The target was the chaperone modulatory protein CbpM from Pseudomonadota.

Target sequence: MASQLRITVCSNDICQRVQISEQDLIDIVSLGIIEPQDRQASEWQFDDAVLAEIARATRLRRDLEINWEGVALALELLDEVQALRRENHALLRRLKRFEA

Starting binder sequence: GPLMAELKKLLKKANKLKDEFWAEAKSEKGPKSAKSKKLLKEIIKTLTEILKVDEKILKDKDVSKAQKDIIKRLYKVIKELKAFFEELLKEANQ

Structure prediction before any mutation:
Amino acid sequence: MASQLRITVCSNDICQRVQISEQDLIDIVSLGIIEPQDRQASEWQFDDAVLAEIARATRLRRDLEINWEGVALALELLDEVQALRRENHALLRRLKRFEA
Amino acid sequence: GPLMAELKKLLKKANKLKDEFWAEAKSEKGPKSAKSKKLLKEIIKTLTEILKVDEKILKDKDVSKAQKDIIKRLYKVIKELKAFFEELLKEANQ
């Protein structure tokens, strides 16, 4: 066990630390906002890094006053938009560097 | 709904076109090649289609206010991105 320790958190710990209900966590997982180590397990375990993802999702829910379905939509669209914005400054510089 | 599915499909198409443009721009042919210009035009067209789908979503009575607020934010960003790619095309034509 100690030779390959991974930091995981269970559903109960997540709900306590993030202040969400068990049903909220089920919704968040079912919508794909976070993913447990084994989705089919009788008790879910999550990578500790998932706490940051839940914090972002909870902040969106609070700030926009939307439900978890709206949060899932917002997160999915943000990923696509961030990809469209990625390296735009470098693209413009390449065009100007090849000018003349 | 079907409008949201179309929106997600168009966003993925725009990203695929941008990846293709970036690959061409980094190649020996460069960002001013005929293919690069064609890809820029396709990106601009796709972003324009996204804006039209966004406008339809904003008028759809079955879409919640929370979802419409998200789409309004997306609309503003897509307009900015469209203007950016229009500037790139202008530079590529000079």

Every structure and outcome described here was predicted by computation, and none was measured.

Step 1 made the replacements I70E and L88V in the binder's third helix. Ile70 had rested against target Gly70 and Ala74, and Leu88 against target Leu91, Leu92 and Leu95. The predicted affinity trailed that of the starting design by a wide margin. The variant could not be placed reliably on the target, perhaps because one nonpolar contact had gained a charge and the other had been shortened.

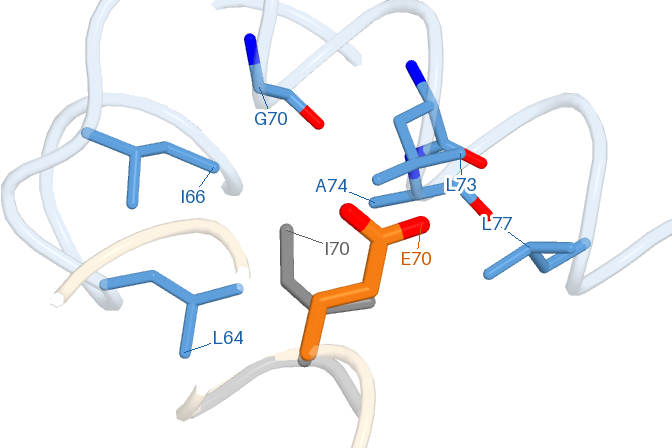
I70E overlaid on the earlier pose near target Gly70, Leu73 and Ala74, with the old side chain gray, the new one orange and target residues blue. Throughout, dashed lines are the polar contacts of just the one model drawn; the text follows the consensus of the predictions, so the two can differ.

Step 2 combined K12A, K18A and F84Y. In the first helix, Lys12 had only grazed target Glu80, whereas Lys18 had hydrogen-bonded to target Asn88 and the backbone of Ala83, Leu84 and Arg86. Phe84, in the third helix, had met target Asn88 and Leu92. The variant was predicted to perform far worse than the working design, still the starting sequence. Its binding mode was uncertain, and either the loss of Lys18's hydrogen bonds or a hydroxyl beside target Leu92 could have been responsible.

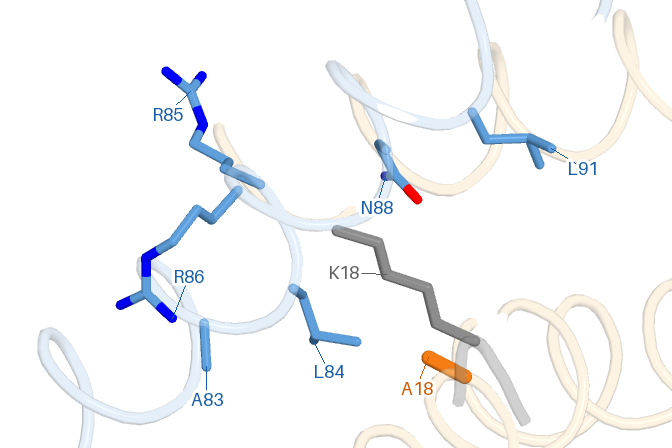
K18A beside target Ala83, Leu84, Arg86 and Asn88.

Step 3 introduced D19Q, L81Y and L88R. Asp19 had made no steady contact, Leu81 had lain against target Leu84 and Arg85, and Leu88 had met the leucines near the target's C-terminus. Computed affinity stood far below that of the working design. No dependable complex emerged. A charged arginine among leucines was a plausible cause, as was the bulk of tyrosine at binder position 81.

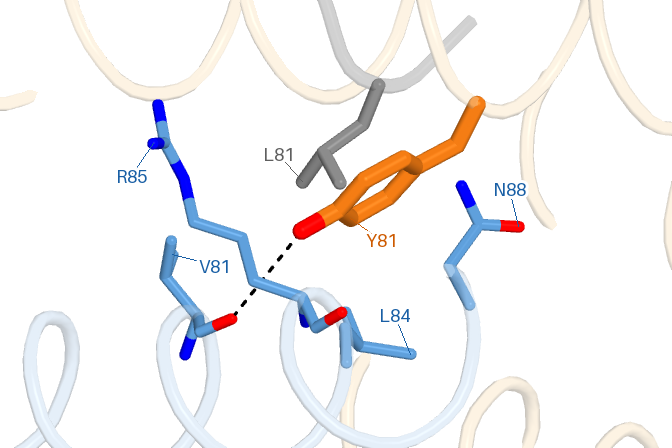
L81Y among target Val81, Leu84, Arg85 and Asn88.

Step 4 paired A14I with K18Y in the first helix, where both original residues had touched target Leu84. In terms of predicted binding, the pair made the binder far inferior to the working design. The models gave no trustworthy arrangement. Isoleucine may have crowded a space suited to alanine, and tyrosine probably could not reproduce the hydrogen bonds of the lysine's amino group.

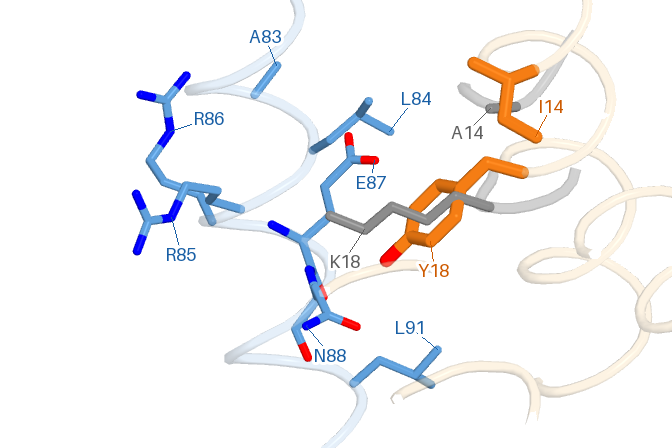
K18Y and A14I near target Ala83, Leu84, Arg86 and Asn88.

Step 5 made L11R and K12R. Leu11 had leaned on target Glu80, which Lys12 only brushed. Following these replacements, the target was expected to be bound far more weakly than by the working design. The position of the binder was unresolved. Arginines would ordinarily suit a nearby glutamate, so the contacts offered no explanation.

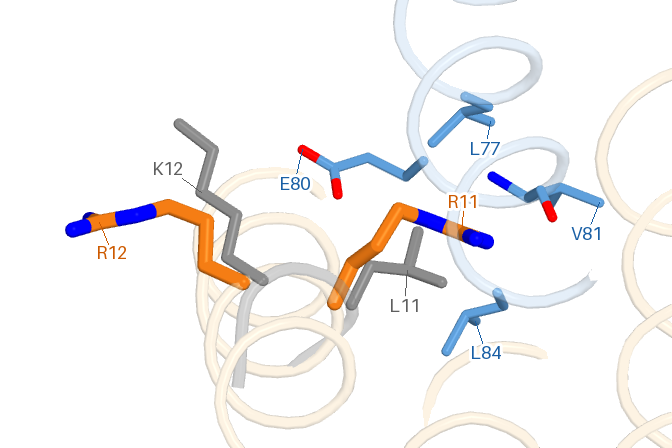
L11R and K12R overlaid on the earlier pose near target Leu77, Glu80 and Leu84.

Step 6 placed two amides in the third helix, L81N and E87Q. Leu81 had contacted target Leu84 and Arg85, while binder Glu87 had no steady partner. The replacements made predicted binding stronger, and the variant became the working design.

Asn81 kept contact with target Leu84 and hydrogen-bonded to target Glu87 and Asn88, while Gln87 reached target Leu95. The binder also shifted. Its Lys18 formed a salt bridge with target Glu87, Ala66 met target Leu64, and Ile70 met target Leu77, although Lys8 and Asn15 gave up some contacts. A small amide probably suited this polar patch of the target helix, but the two replacements were not tested separately.

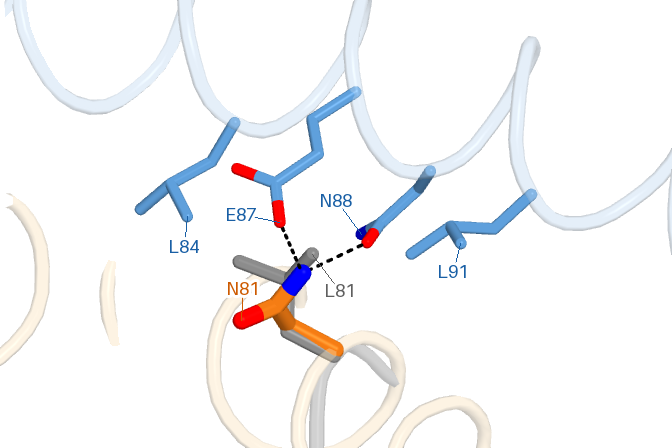
L81N among target Leu84, Glu87, Asn88 and Leu91.

Step 7 combined R73Y with the reversion N81L. Arg73 had sat close to the like charge of target Arg85, and Asn81 had supplied the hydrogen bonds just described. The modelled affinity trailed that of the working design. Tyr73 contacted target Leu78, and Leu81 returned to target Leu84 and Arg85. The binder moved again, regaining some first-helix contacts but losing the Lys18 salt bridge and Ile70's hold on target Leu77 and Leu78. This suggested that Asn81 helped set the favored pose, though Tyr73 may also have disturbed it.

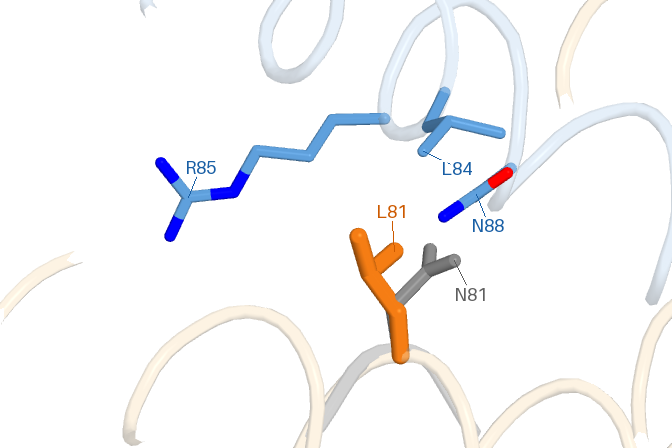
N81L beside target Leu84, Arg85 and Asn88.

Step 8 introduced E80F, L88W and E91D late in the third helix. The old residues had made only glancing contacts: Glu80 with target Asn88, Leu88 with target Leu91, and Glu91 with target Leu95 and Phe98. The variant was predicted to perform far worse than the working design. Trp88 lay against target Leu91 and Arg94, Phe80 remained peripheral, and Asp91 no longer reached target Phe98. These modest changes did not account for so large a decline.

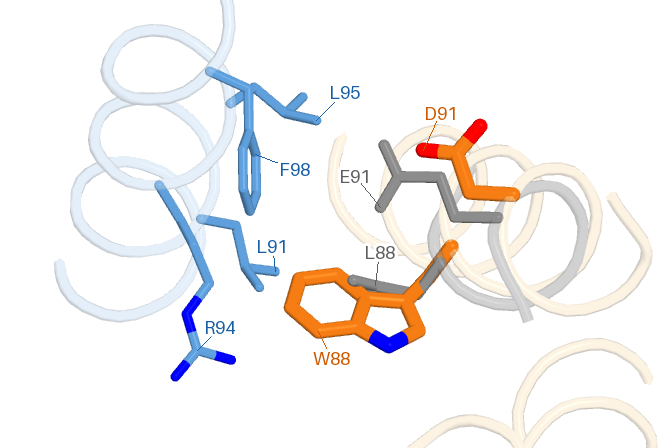
L88W and E91D near target Leu91, Arg94, Leu95 and Phe98.

Step 9 made M4Y, I70Y and V77Y. Met4 had touched target Leu73, and Ile70 had fitted against target Ala74, Leu77 and Leu78. Val77 had met target Val81, Leu84 and Arg85, with a backbone hydrogen bond to target Asn88. Predicted affinity stood far below that of the working design. No convincing pose was found, possibly because tyrosine rings were too large for the close fit between the helices.

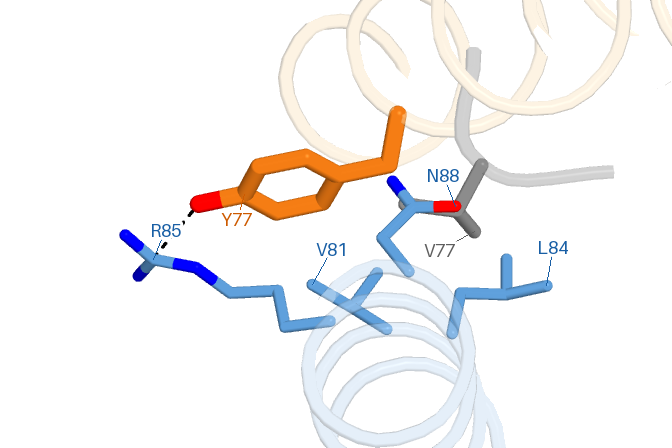
V77Y among target Val81, Leu84, Arg85 and Asn88.

Step 10 paired M4L with L74K. Met4 had contacted target Leu73, and Leu74 had contacted target Val81. The replacements were expected to make the binder inferior to the working design. Both new residues kept those partners, and binder Ile71 gained target Leu77. However, binder Val77 lost target Val81, and Asn15 lost its hydrogen bond to target Glu80. Lysine was presumably a poorer neighbor for valine than leucine had been.

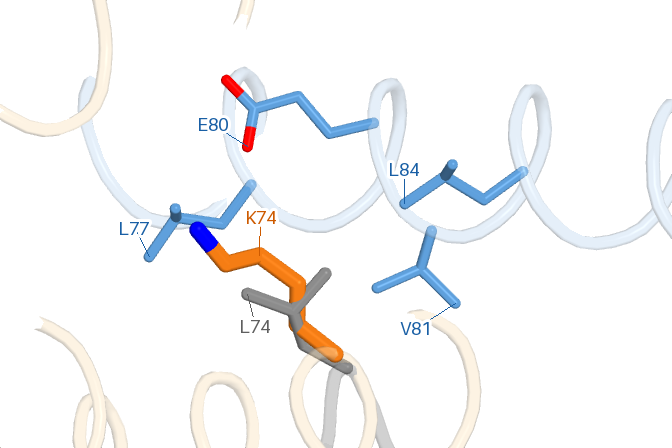
L74K near target Leu77, Glu80, Val81 and Leu84.

Step 11 introduced E80I and Q87I. Binder Glu80 had skimmed target Asn88, and Gln87 had rested on target Leu95. Following these replacements, the target was predicted to be bound far less well than by the working design. The complex was poorly defined. Branched, nonpolar side chains may have been ill suited to the edge of the interface, but the contacts gave no firm reason.

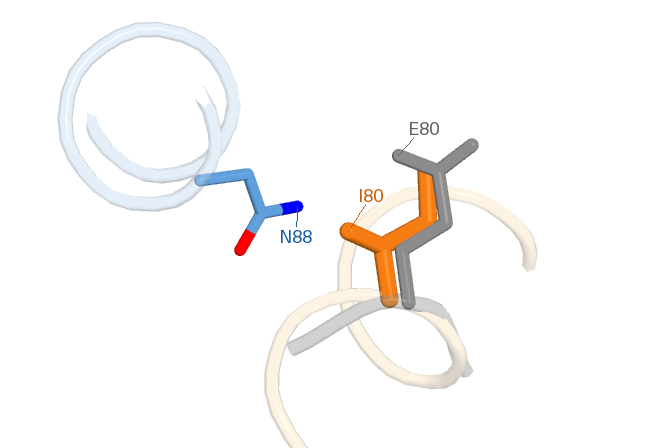
E80I overlaid on the earlier pose beside target Asn88.

Step 12 made L11F and K18Q. Leu11 had touched target Glu80, and Lys18 had formed the salt bridge with target Glu87. The pair made computed binding much weaker. The binder again had no reliable placement. Neutral glutamine could not preserve the salt bridge, and phenylalanine offered no charge to complement the acidic surface.

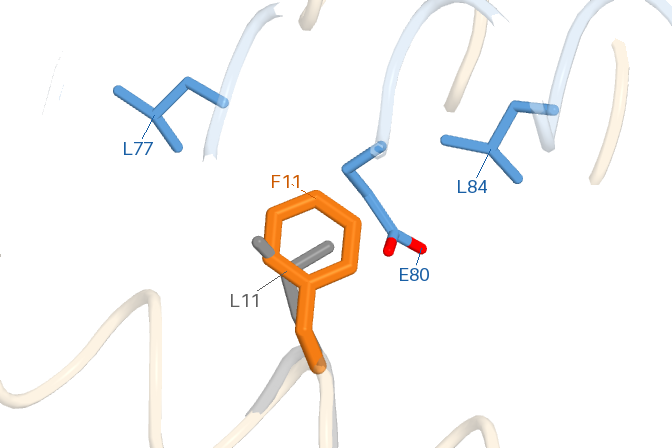
L11F overlaid on the earlier pose near target Leu77, Glu80 and Leu84.

Step 13 combined L11R with E91H. Leu11 had lain against target Glu80, and Glu91 had only just reached target Leu95 and Phe98. The predicted affinity exceeded that of the working design, and both replacements were carried forward.

Arg11 formed salt bridges with target Glu76 and Glu80, and His91 settled against target Phe98. Binder Leu88 gained target Leu95, while Asn15 lost its hydrogen bond to target Glu80. Charge pairing at one end and ring contact at the other could both have helped. L11R had also appeared in step 5, so its effect seemed to depend on context, whether the accompanying replacements or the shifted pose.

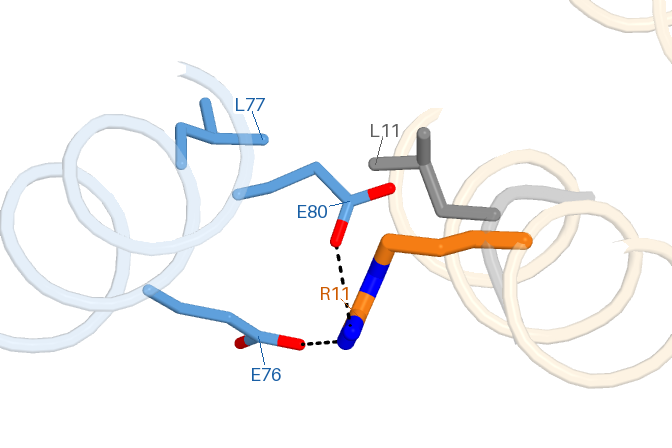
L11R beside target Glu76, Leu77 and Glu80.

Step 14 introduced L74M, Q87S and H91Q. Leu74, Gln87 and His91 had contacted target Val81, Leu95 and Phe98, respectively. The variant was predicted to perform worse than the working design. Met74 spread across target Leu77, Glu80 and Val81, but Arg11 lost its salt bridge to target Glu80 and binder Val77 lost target Val81. Ser87 and Gln91 made only faint contact. Methionine may have intruded on the salt bridge while the other replacements loosened the end of the helix.

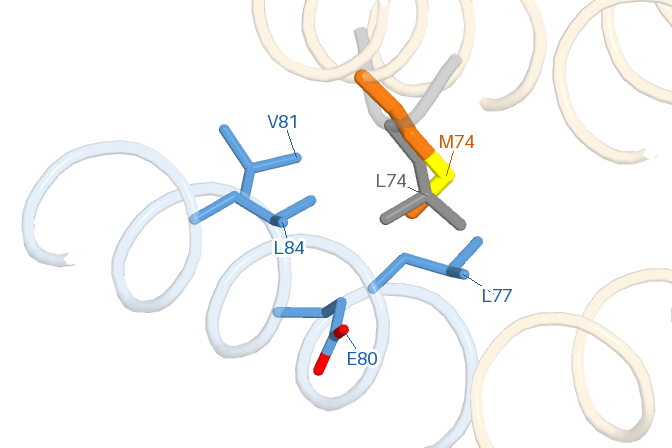
L74M among target Leu77, Glu80, Val81 and Leu84.

Step 15 made A66W, I70L and R73A early in the third helix. Ala66 had touched target Leu64, Ile70 had met target Ala74, Leu77 and Leu78, and Arg73 had grazed target Leu78 and Val81. Modelled affinity stood above that of the working design, which this variant replaced.

Trp66 covered target Leu64, Ile66, Gly70, Leu73 and Ala74. Leu70 kept the isoleucine's partners, and Ala73 sat against target Val81. The small target residues Gly70 and Ala74 probably left room for the broad indole ring, and removing Arg73 may have eased repulsion near target Arg85. No replacement could be credited alone.

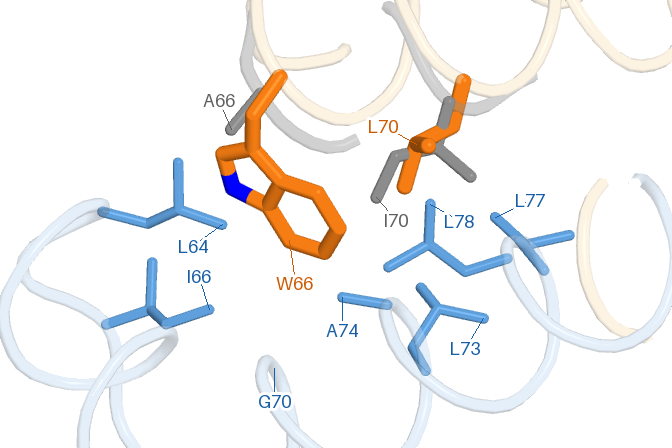
I70L and A66W against target Leu64, Ile66, Gly70, Leu73, Ala74, Leu77 and Leu78.

Step 16 combined A73V, N81K and F84Y. Ala73 had touched target Val81, Asn81 had hydrogen-bonded to target Glu87 and Asn88, and Phe84 had nestled among target Asn88, Leu91, Leu92 and Leu95. In predicted binding, the variant was far inferior to the working design. It could not be positioned with confidence. Lysine may have been too long to reproduce the amide's hydrogen bonds, and, as in step 2, tyrosine may have placed a hydroxyl in nonpolar surroundings.

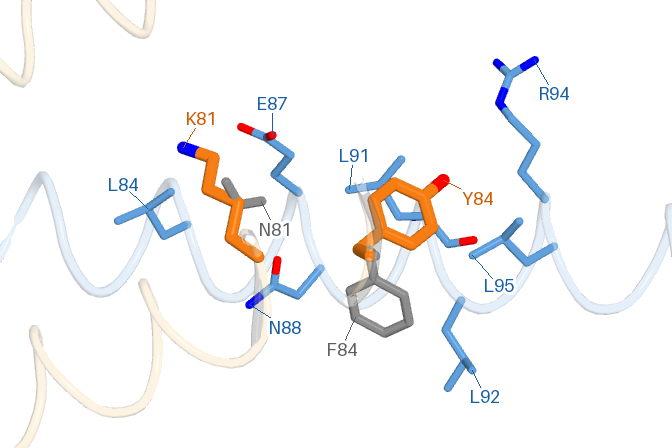
F84Y and N81K overlaid on the earlier pose near target Glu87, Asn88, Leu91, Leu92 and Leu95.

Step 17 paired L70A with L74E. Leu70 had contacted target Ala74, Leu77 and Leu78, and Leu74 had contacted target Val81. Following these replacements, the target was expected to be bound far more weakly than by the working design. Ala70 retained only target Leu77, and Glu74 lay near the like charge of target Glu80. Arg11 lost its salt bridges, and binder Val77 lost target Val81. Reduced nonpolar contact and charge repulsion probably both contributed.

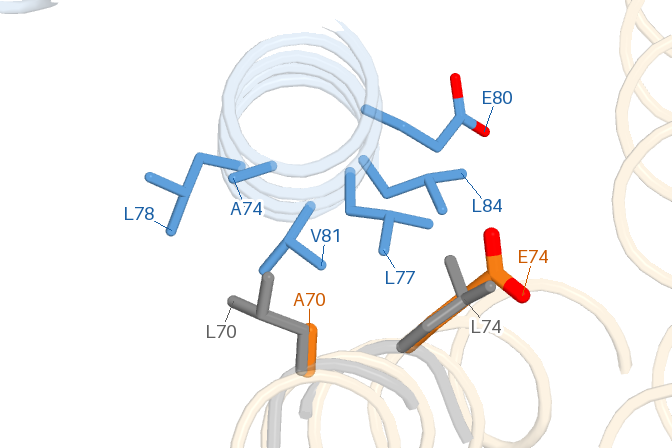
L70A and L74E near target Ala74, Leu77, Leu78, Glu80 and Val81.

The design from step 15 was the best overall, carrying L11R, A66W, I70L, R73A, L81N, E87Q and E91H. It had a confidently modelled interface and was predicted to bind far better than the starting design.

Final binder sequence: GPLMAELKKLRKKANKLKDEFWAEAKSEKGPKSAKSKKLLKEIIKTLTEILKVDEKILKDKDVSKWQKDLIKALYKVIKENKAFFEQLLKHANQ

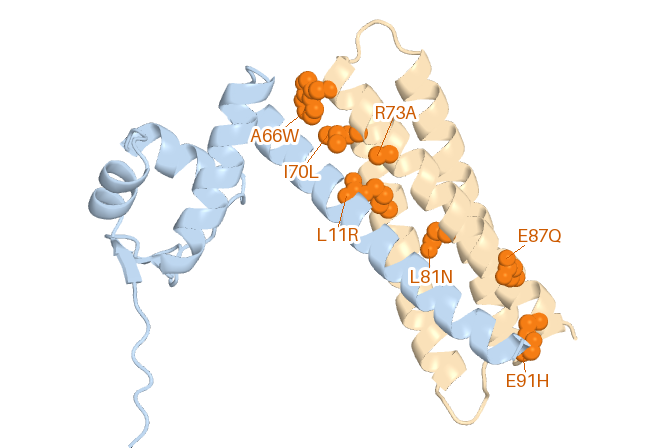
The whole final complex, with the target pale blue, the binder pale orange and side chains that differ from the start shown as orange spheres.

The predictions favored a binder whose third helix followed the target's nonpolar stripe, with side chains sized to each site. These were a large aromatic at binder position 66 over target Gly70 and Ala74, and compact aliphatic residues at 70, 73, 74 and 77 along target Leu77, Leu78, Val81 and Leu84. Further along, binder Phe84, Gln87, Leu88 and His91 covered the target from Leu91 to Phe98. Polar contacts were favored where the target offered partners: binder Asn81 with target Glu87 and Asn88, and, from the first helix, Lys8 and Arg11 with the acidic patch of target Glu76 and Glu80, and Lys18 with target Glu87.

The predictions disfavored variants that replaced binder Lys18, Leu74 or Leu88, placed a charge or alanine at position 70, or introduced tyrosine at 70, 77, 81 or 84. Because every step changed several residues, these preferences were inferred from combinations.